Mutating a minibinder against a Streptomyces recombinase domain

The target was a resolvase/invertase-type recombinase catalytic domain-containing protein from Streptomyces.

Target sequence: MGAARPVSALAFIYDRSATRSHSLLDLRLIGCQNYAARWGWEVAGTWVDFGDHAIDIQRPQFGELLDAMRTQAGRRKVICLVHNWGRLAQDGDVCLRQQQRVAQAGGCTATTFDESDERRRAVLSGVGCW

Starting minibinder sequence: SDPMLDFLTQKLKELQNQDGDDGNAKKILTELLSGFKKVKKTVNEKDKEKASYYISMIEAMIKKL

All structures and effects on binding described here were computed, not measured.

1. Q18Y+M57S made the starting design a far poorer predicted binder. In the binder's loop after helix 1, Q18 had hydrogen bonded through its backbone to target R28, while M57 on helix 3 had rested against target G31. Serine is probably too short to fill the space over that glycine, but the variant could not be placed reliably on the target, and neither mutation could be blamed alone. The starting sequence remained the working design.

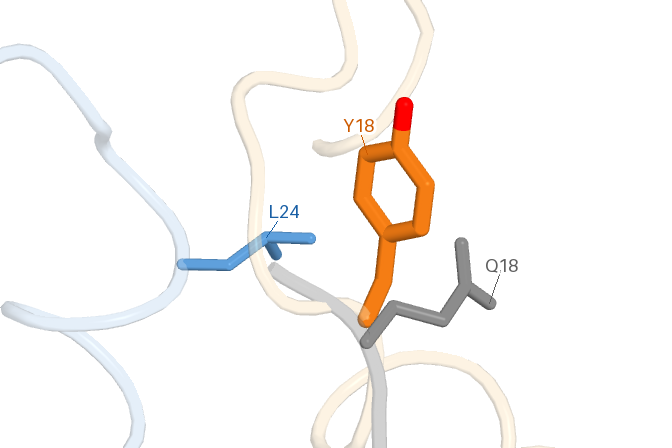
Q18Y near target L24, with the old side chain in gray, the new one in orange and the target in blue. In every panel, a dashed line is a polar contact in that particular model; some don't hold up in repeat predictions, and the text doesn't count them.

2. With Q16Y, on helix 1, computed binding went down, and the mutation was dropped. Like the glutamine, the tyrosine lay against target R28 and H83, but its backbone hydrogen bond went to target R28 instead of N84. Binder D19 lost its salt bridge to target R28, binder D22 left target L24, and binder S56 lost its hydrogen bond to target N34. The bulky ring may have fitted only by shifting the rest of the interface.

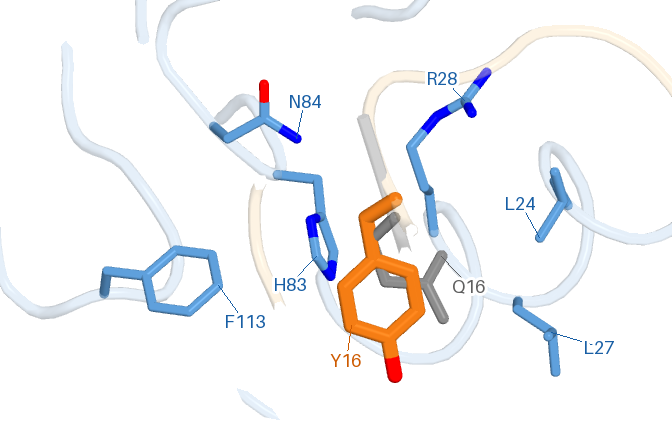
Q16Y among target R28, H83, N84 and F113.

3. G23P came out ahead in the prediction and entered the working design. Neither glycine nor proline made lasting contact with the target from this loop position. Nearby, binder L15 and Q18 settled against target L24 and the Q18 backbone bonded to target R87, while binder D19 gave up contacts that included its salt bridge to target R28. Proline restricts a backbone that glycine leaves flexible, so the benefit may have come from shaping the loop.

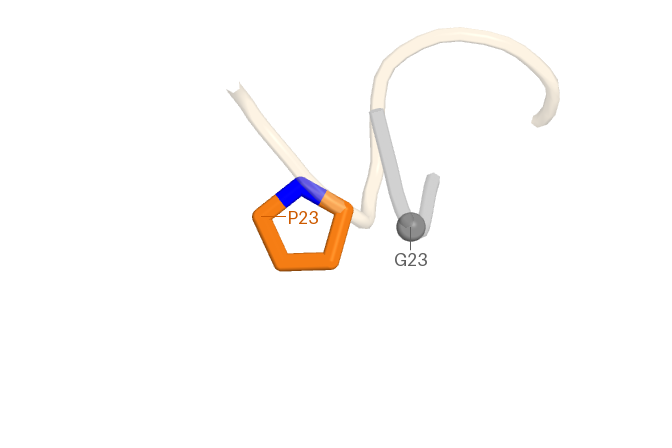
G23P, with no target residue close enough to be drawn.

4. D19Y was predicted to destabilize the complex greatly and was discarded. In the working design, this loop aspartate formed salt bridges with target R16 and R87, a hydrogen bond to target Q90 and a backbone link to target A18. No dependable binding arrangement emerged with tyrosine. A large neutral ring is probably a poor substitute for a compact negative charge between arginines.

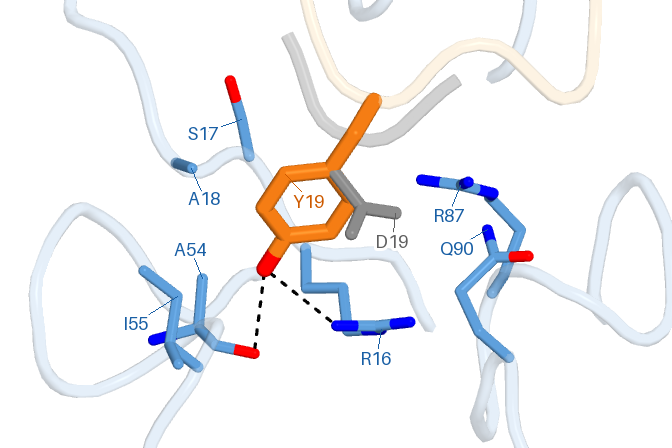
D19Y with target R16, A18, R87 and Q90.

5. Predicted binding was much weaker with D21F, so the working design kept its aspartate. That loop residue had hydrogen bonded to target S21 and S23 and to the backbone of target S23 and L24, where a helix begins. Aspartate suits the exposed backbone amides at the start of a helix. A phenylalanine side chain cannot make those bonds, which may be why the variant's position on the target was uncertain.

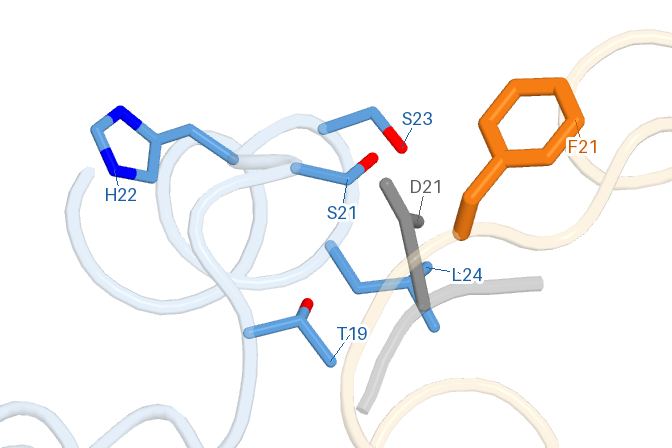
D21F beside target S21, H22, S23 and L24.

6. M61L, on helix 3, came out far behind in the prediction and was not kept. The methionine had leaned on target L27, whereas the leucine variant gave no trustworthy model of the complex. Both side chains are hydrophobic, so that property alone seemed insufficient. The site may need the reach and flexibility of an unbranched chain.

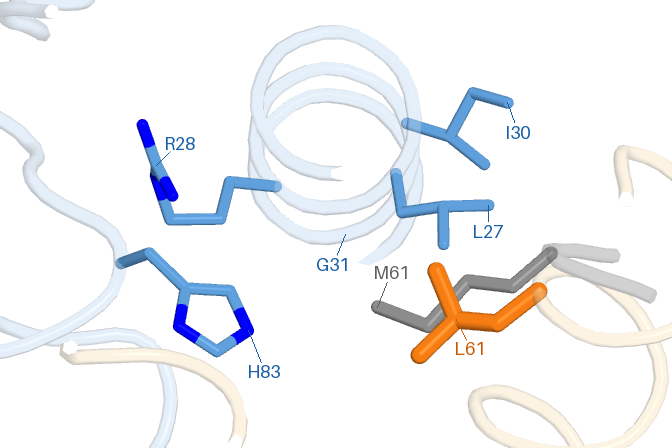
M61L near target L27, R28, I30 and G31.

7. Computed binding fell sharply with D19W+G20D, and both mutations were set aside. Binder D19 had paired with target R16 and R87, while its loop neighbor G20 had only grazed target A18, T19 and L24. The variant had no well-defined placement. An acid one position along apparently could not replace D19, although losing the glycine's backbone freedom may have carried its own cost.

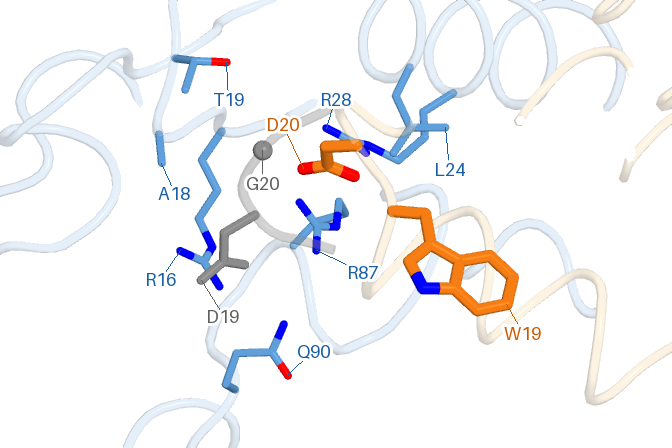
D19W+G20D laid onto the earlier design's pose, near target R16, A18, T19, L24 and R87.

8. Q18K gave a much poorer predicted binder, leaving the working design unchanged. The glutamine had lain against target L24, with its backbone bonded to target R28 and R87. Lysine kept only glancing contact with target L24 and R28. A positive charge near these arginines may have been unfavorable, though the loss of the glutamine's own fit could equally explain the result.

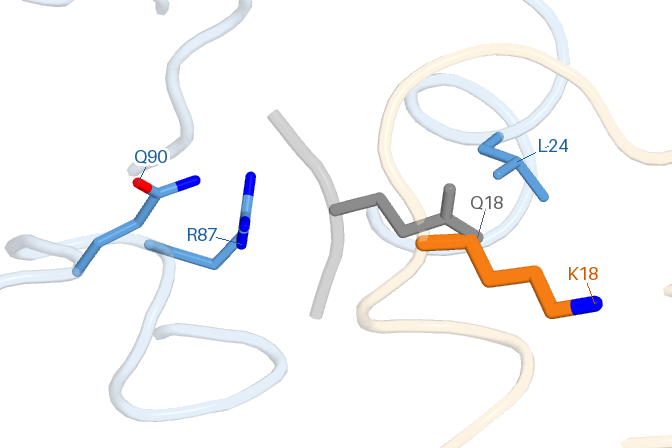
Q18K with target L24, R87 and Q90.

9. S56F was predicted to destabilize the complex severely and was rejected. On helix 3, the serine had hydrogen bonded to target N34. Phenylalanine removed the hydroxyl and added considerable bulk, and the binder no longer had a convincing position. Either the missing bond or crowding against the target helix could have been responsible.

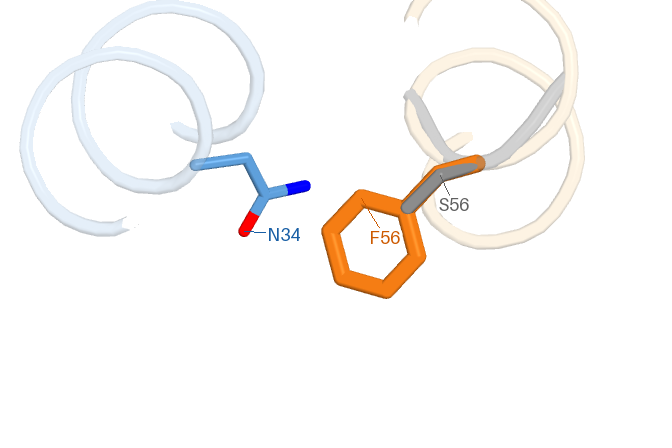
S56F opposite target N34.

10. With K13G, predicted binding was far weaker, and the lysine stayed. From helix 1 it had both pressed against target F113 and formed a salt bridge with target E115. Glycine has no side chain for either role and also tends to loosen helices. The modelled complex was too uncertain to separate these explanations.

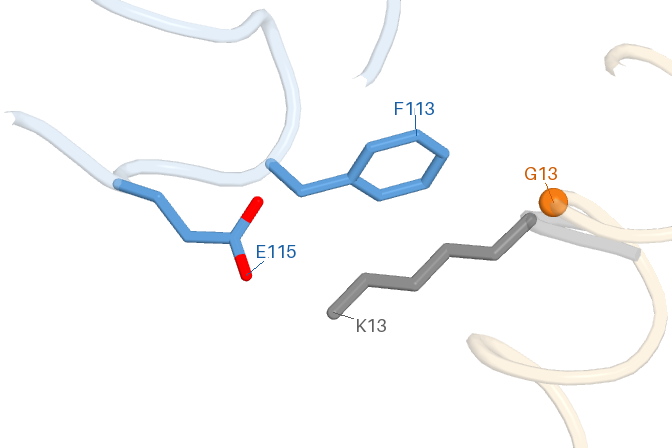
K13G beside target F113 and E115.

11. M61F+K64I, both on helix 3, finished far behind the working design in the prediction and went no further. Binder M61 had contacted target L27, and binder K64 had lain along target I30. The replacements offered more hydrophobic surface to this patch, yet no reliable fit was found. Their shapes may have suited it poorly, but the trial did not show which mutation mattered.

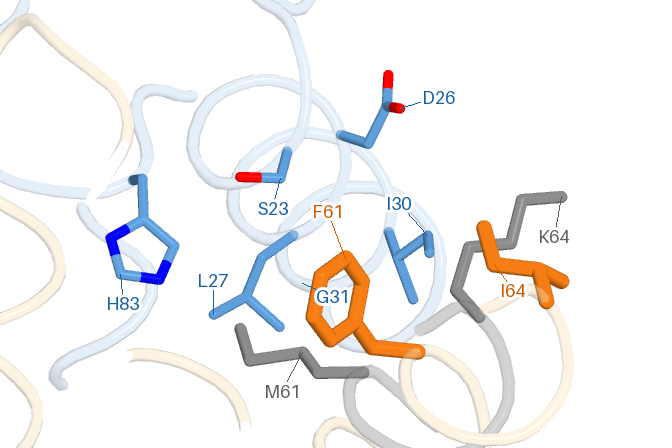
M61F+K64I facing target D26, L27, I30 and G31.

12. Q18W sent computed binding down steeply and was not adopted. Tryptophan retained the backbone hydrogen bond to target R28 but lost the glutamine's contact with target L24 and its backbone bond to target R87. Binder L15 also came away from target L24, and binder N17 lost its bond to target Q90. New contacts from binder Q16 and D19 did not compensate, suggesting that the loop had rearranged unfavorably.

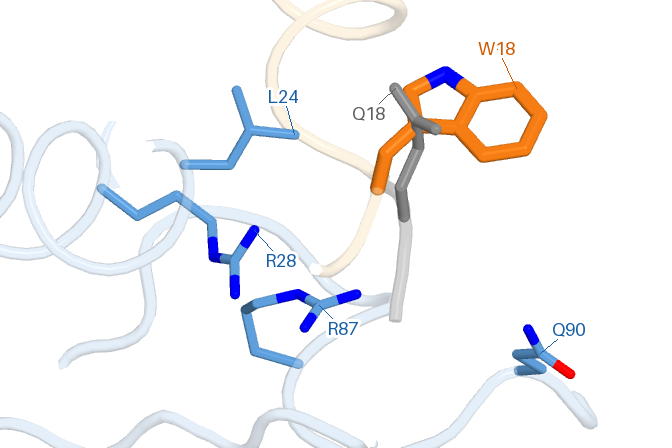
Q18W among target L24, R28, R87 and Q90.

13. The Q18S+A25L variant was a far poorer predicted binder, so the working design stood. Serine shortened the side chain that had met target L24, while leucine enlarged a helix 2 residue that had just brushed target L24 and L27. Lost packing and new crowding were both plausible, but without a credible model of the complex neither could be singled out.

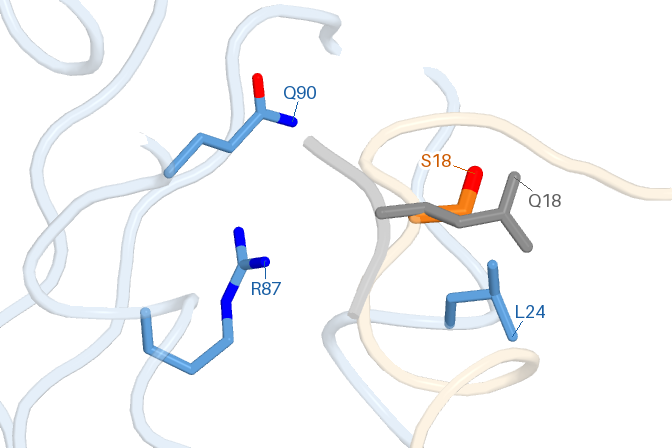
Q18S near target L24, R87 and Q90.

14. Q16T was predicted to stabilize the complex and joined G23P in the working design. Threonine kept the contact with target H83 and the backbone bond to target R28, and added a hydrogen bond to that histidine. It gave up packing against target R28 and the backbone bond to target N84. Binder D19 regained its salt bridge to target R28 and the binder G20 backbone bonded to target T19 and S23, although binder L15, N17 and Q18 lost contacts. Taken with Q16Y, this suggested that a short polar side chain suits the site.

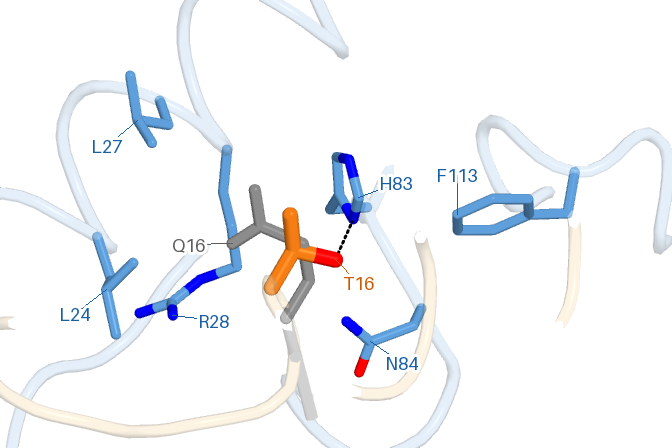
Q16T among target R28, H83, N84 and F113.

15. N17Q left predicted binding about the same and was not carried forward. Both amides sat against target N84, but the longer glutamine lacked the asparagine's hydrogen bond to target R87. That bond from the loop therefore seemed to contribute little.

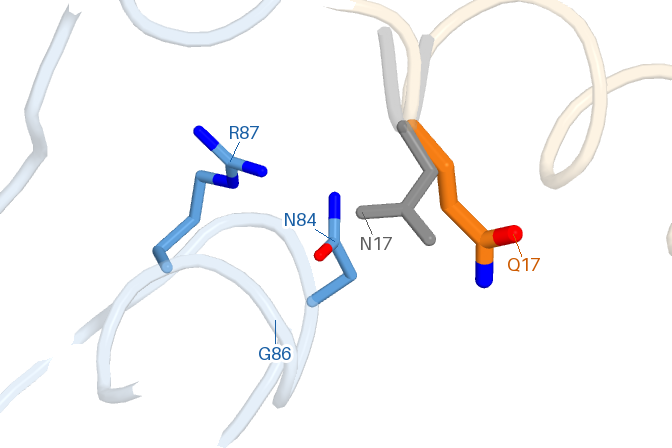
N17Q beside target N84, G86 and R87.

16. Q18Y, now tried alone on the working design, came out behind in the prediction and was dropped. Tyrosine preserved the contact with target L24 and the backbone bond to target R28, and binder L15 and T16 gained contacts. However, binder D19 lost its salt bridge to target R28, and binder G20 lost its bonds to target T19 and S23. The cost appeared to lie in disturbing the neighboring loop residues.

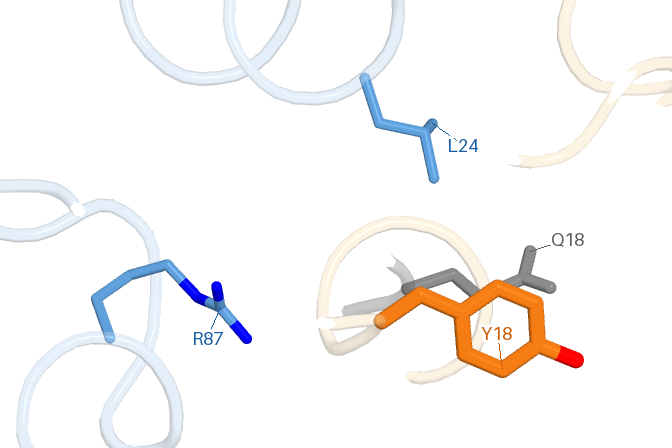
Q18Y with target L24 and R87.

17. Computed binding went down with A60W, on helix 3, and the alanine was retained. It had scarcely reached target I30, whereas tryptophan rested against that residue. In the loop, binder D19 gained contact with target S17 and binder D21 lost its hydrogen bond to target S21. These small changes did not clearly explain the decline.

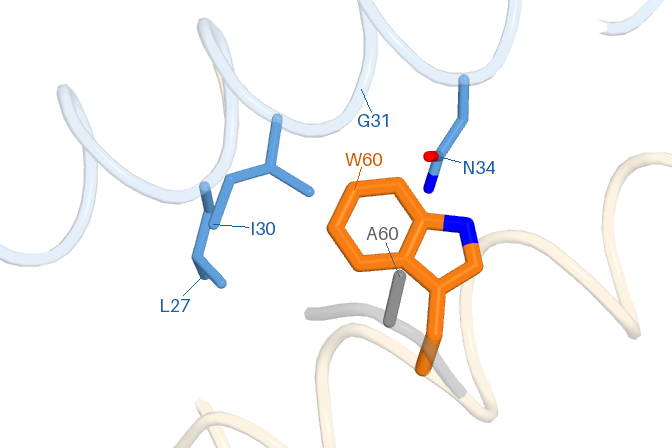
A60W near target L27, I30, G31 and N34.

18. L15F+K64Y made a better predicted binder, and both mutations entered the working design. On helix 1, phenylalanine lay against target L24, which leucine had only skimmed. On helix 3, tyrosine kept the lysine's contacts with target D26, L27 and I30 and added a hydrogen bond to that aspartate. Binder D19 gained packing with target S17 and A18, while binder Q18 and D22 left target L24 and binder D21 lost its bond to target S21. Both rings plausibly suited this largely hydrophobic helix face, but neither was tested alone.

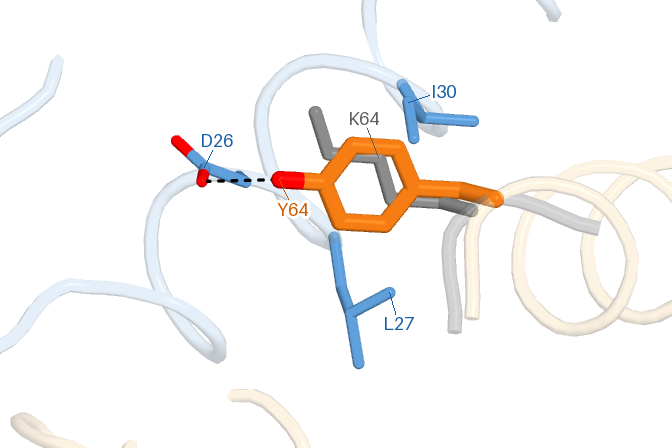
K64Y against target D26, L27 and I30.

The best design overall carried L15F+Q16T+G23P+K64Y. Its predicted binding was far stronger than that of the starting design, and its interface was modelled with confidence.

Final sequence: SDPMLDFLTQKLKEFTNQDGDDPNAKKILTELLSGFKKVKKTVNEKDKEKASYYISMIEAMIKYL

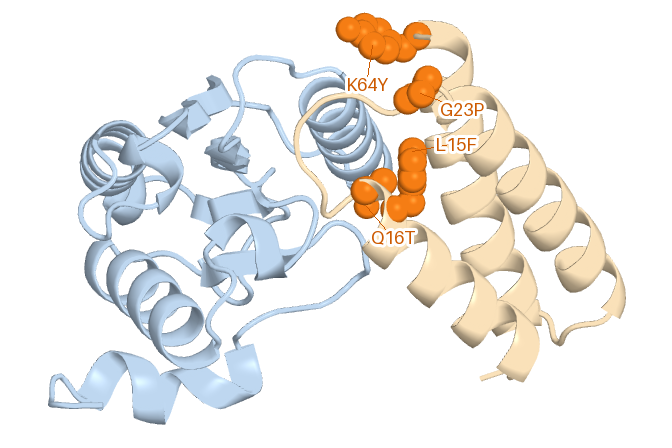
The whole final complex, with the target in pale blue, the binder in pale orange and the side chains that differ from the start as orange spheres.

The predictions favor a binder that combines a precisely shaped polar loop with helices covering the target's hydrophobic patches. In the loop, they favor aspartate at 19 for target R28 and R87, and aspartate at 21 for the start of the helix at target S23, with binder G20 bonding through its backbone between them. Glutamine is preferred at 18, and proline at 23 probably supports the loop's shape. Position 17 accepts either asparagine or glutamine. Just before the loop, a small hydrogen-bonding side chain such as T16 suits target H83.

On the helices, the favored design gathers binder T9, L12, K13 and Y54 around target F113, with the lysine also pairing with target E115. Binder Y53 meets target Y35, R38 and T112, though it was never varied, nor were T9, L12 and Y54. Helix 3 presents a small polar S56 to target N34, M57 to target G31 and a flexible M61 to target L27. Aromatic residues at binder 15 and 64 are favored as a pair. The predictions argue against replacing the loop aspartates at 19 and 21 with aromatics, putting large rings at 16, 18, 56 or 60, and using glycine at 13, lysine at 18 or leucine at 61.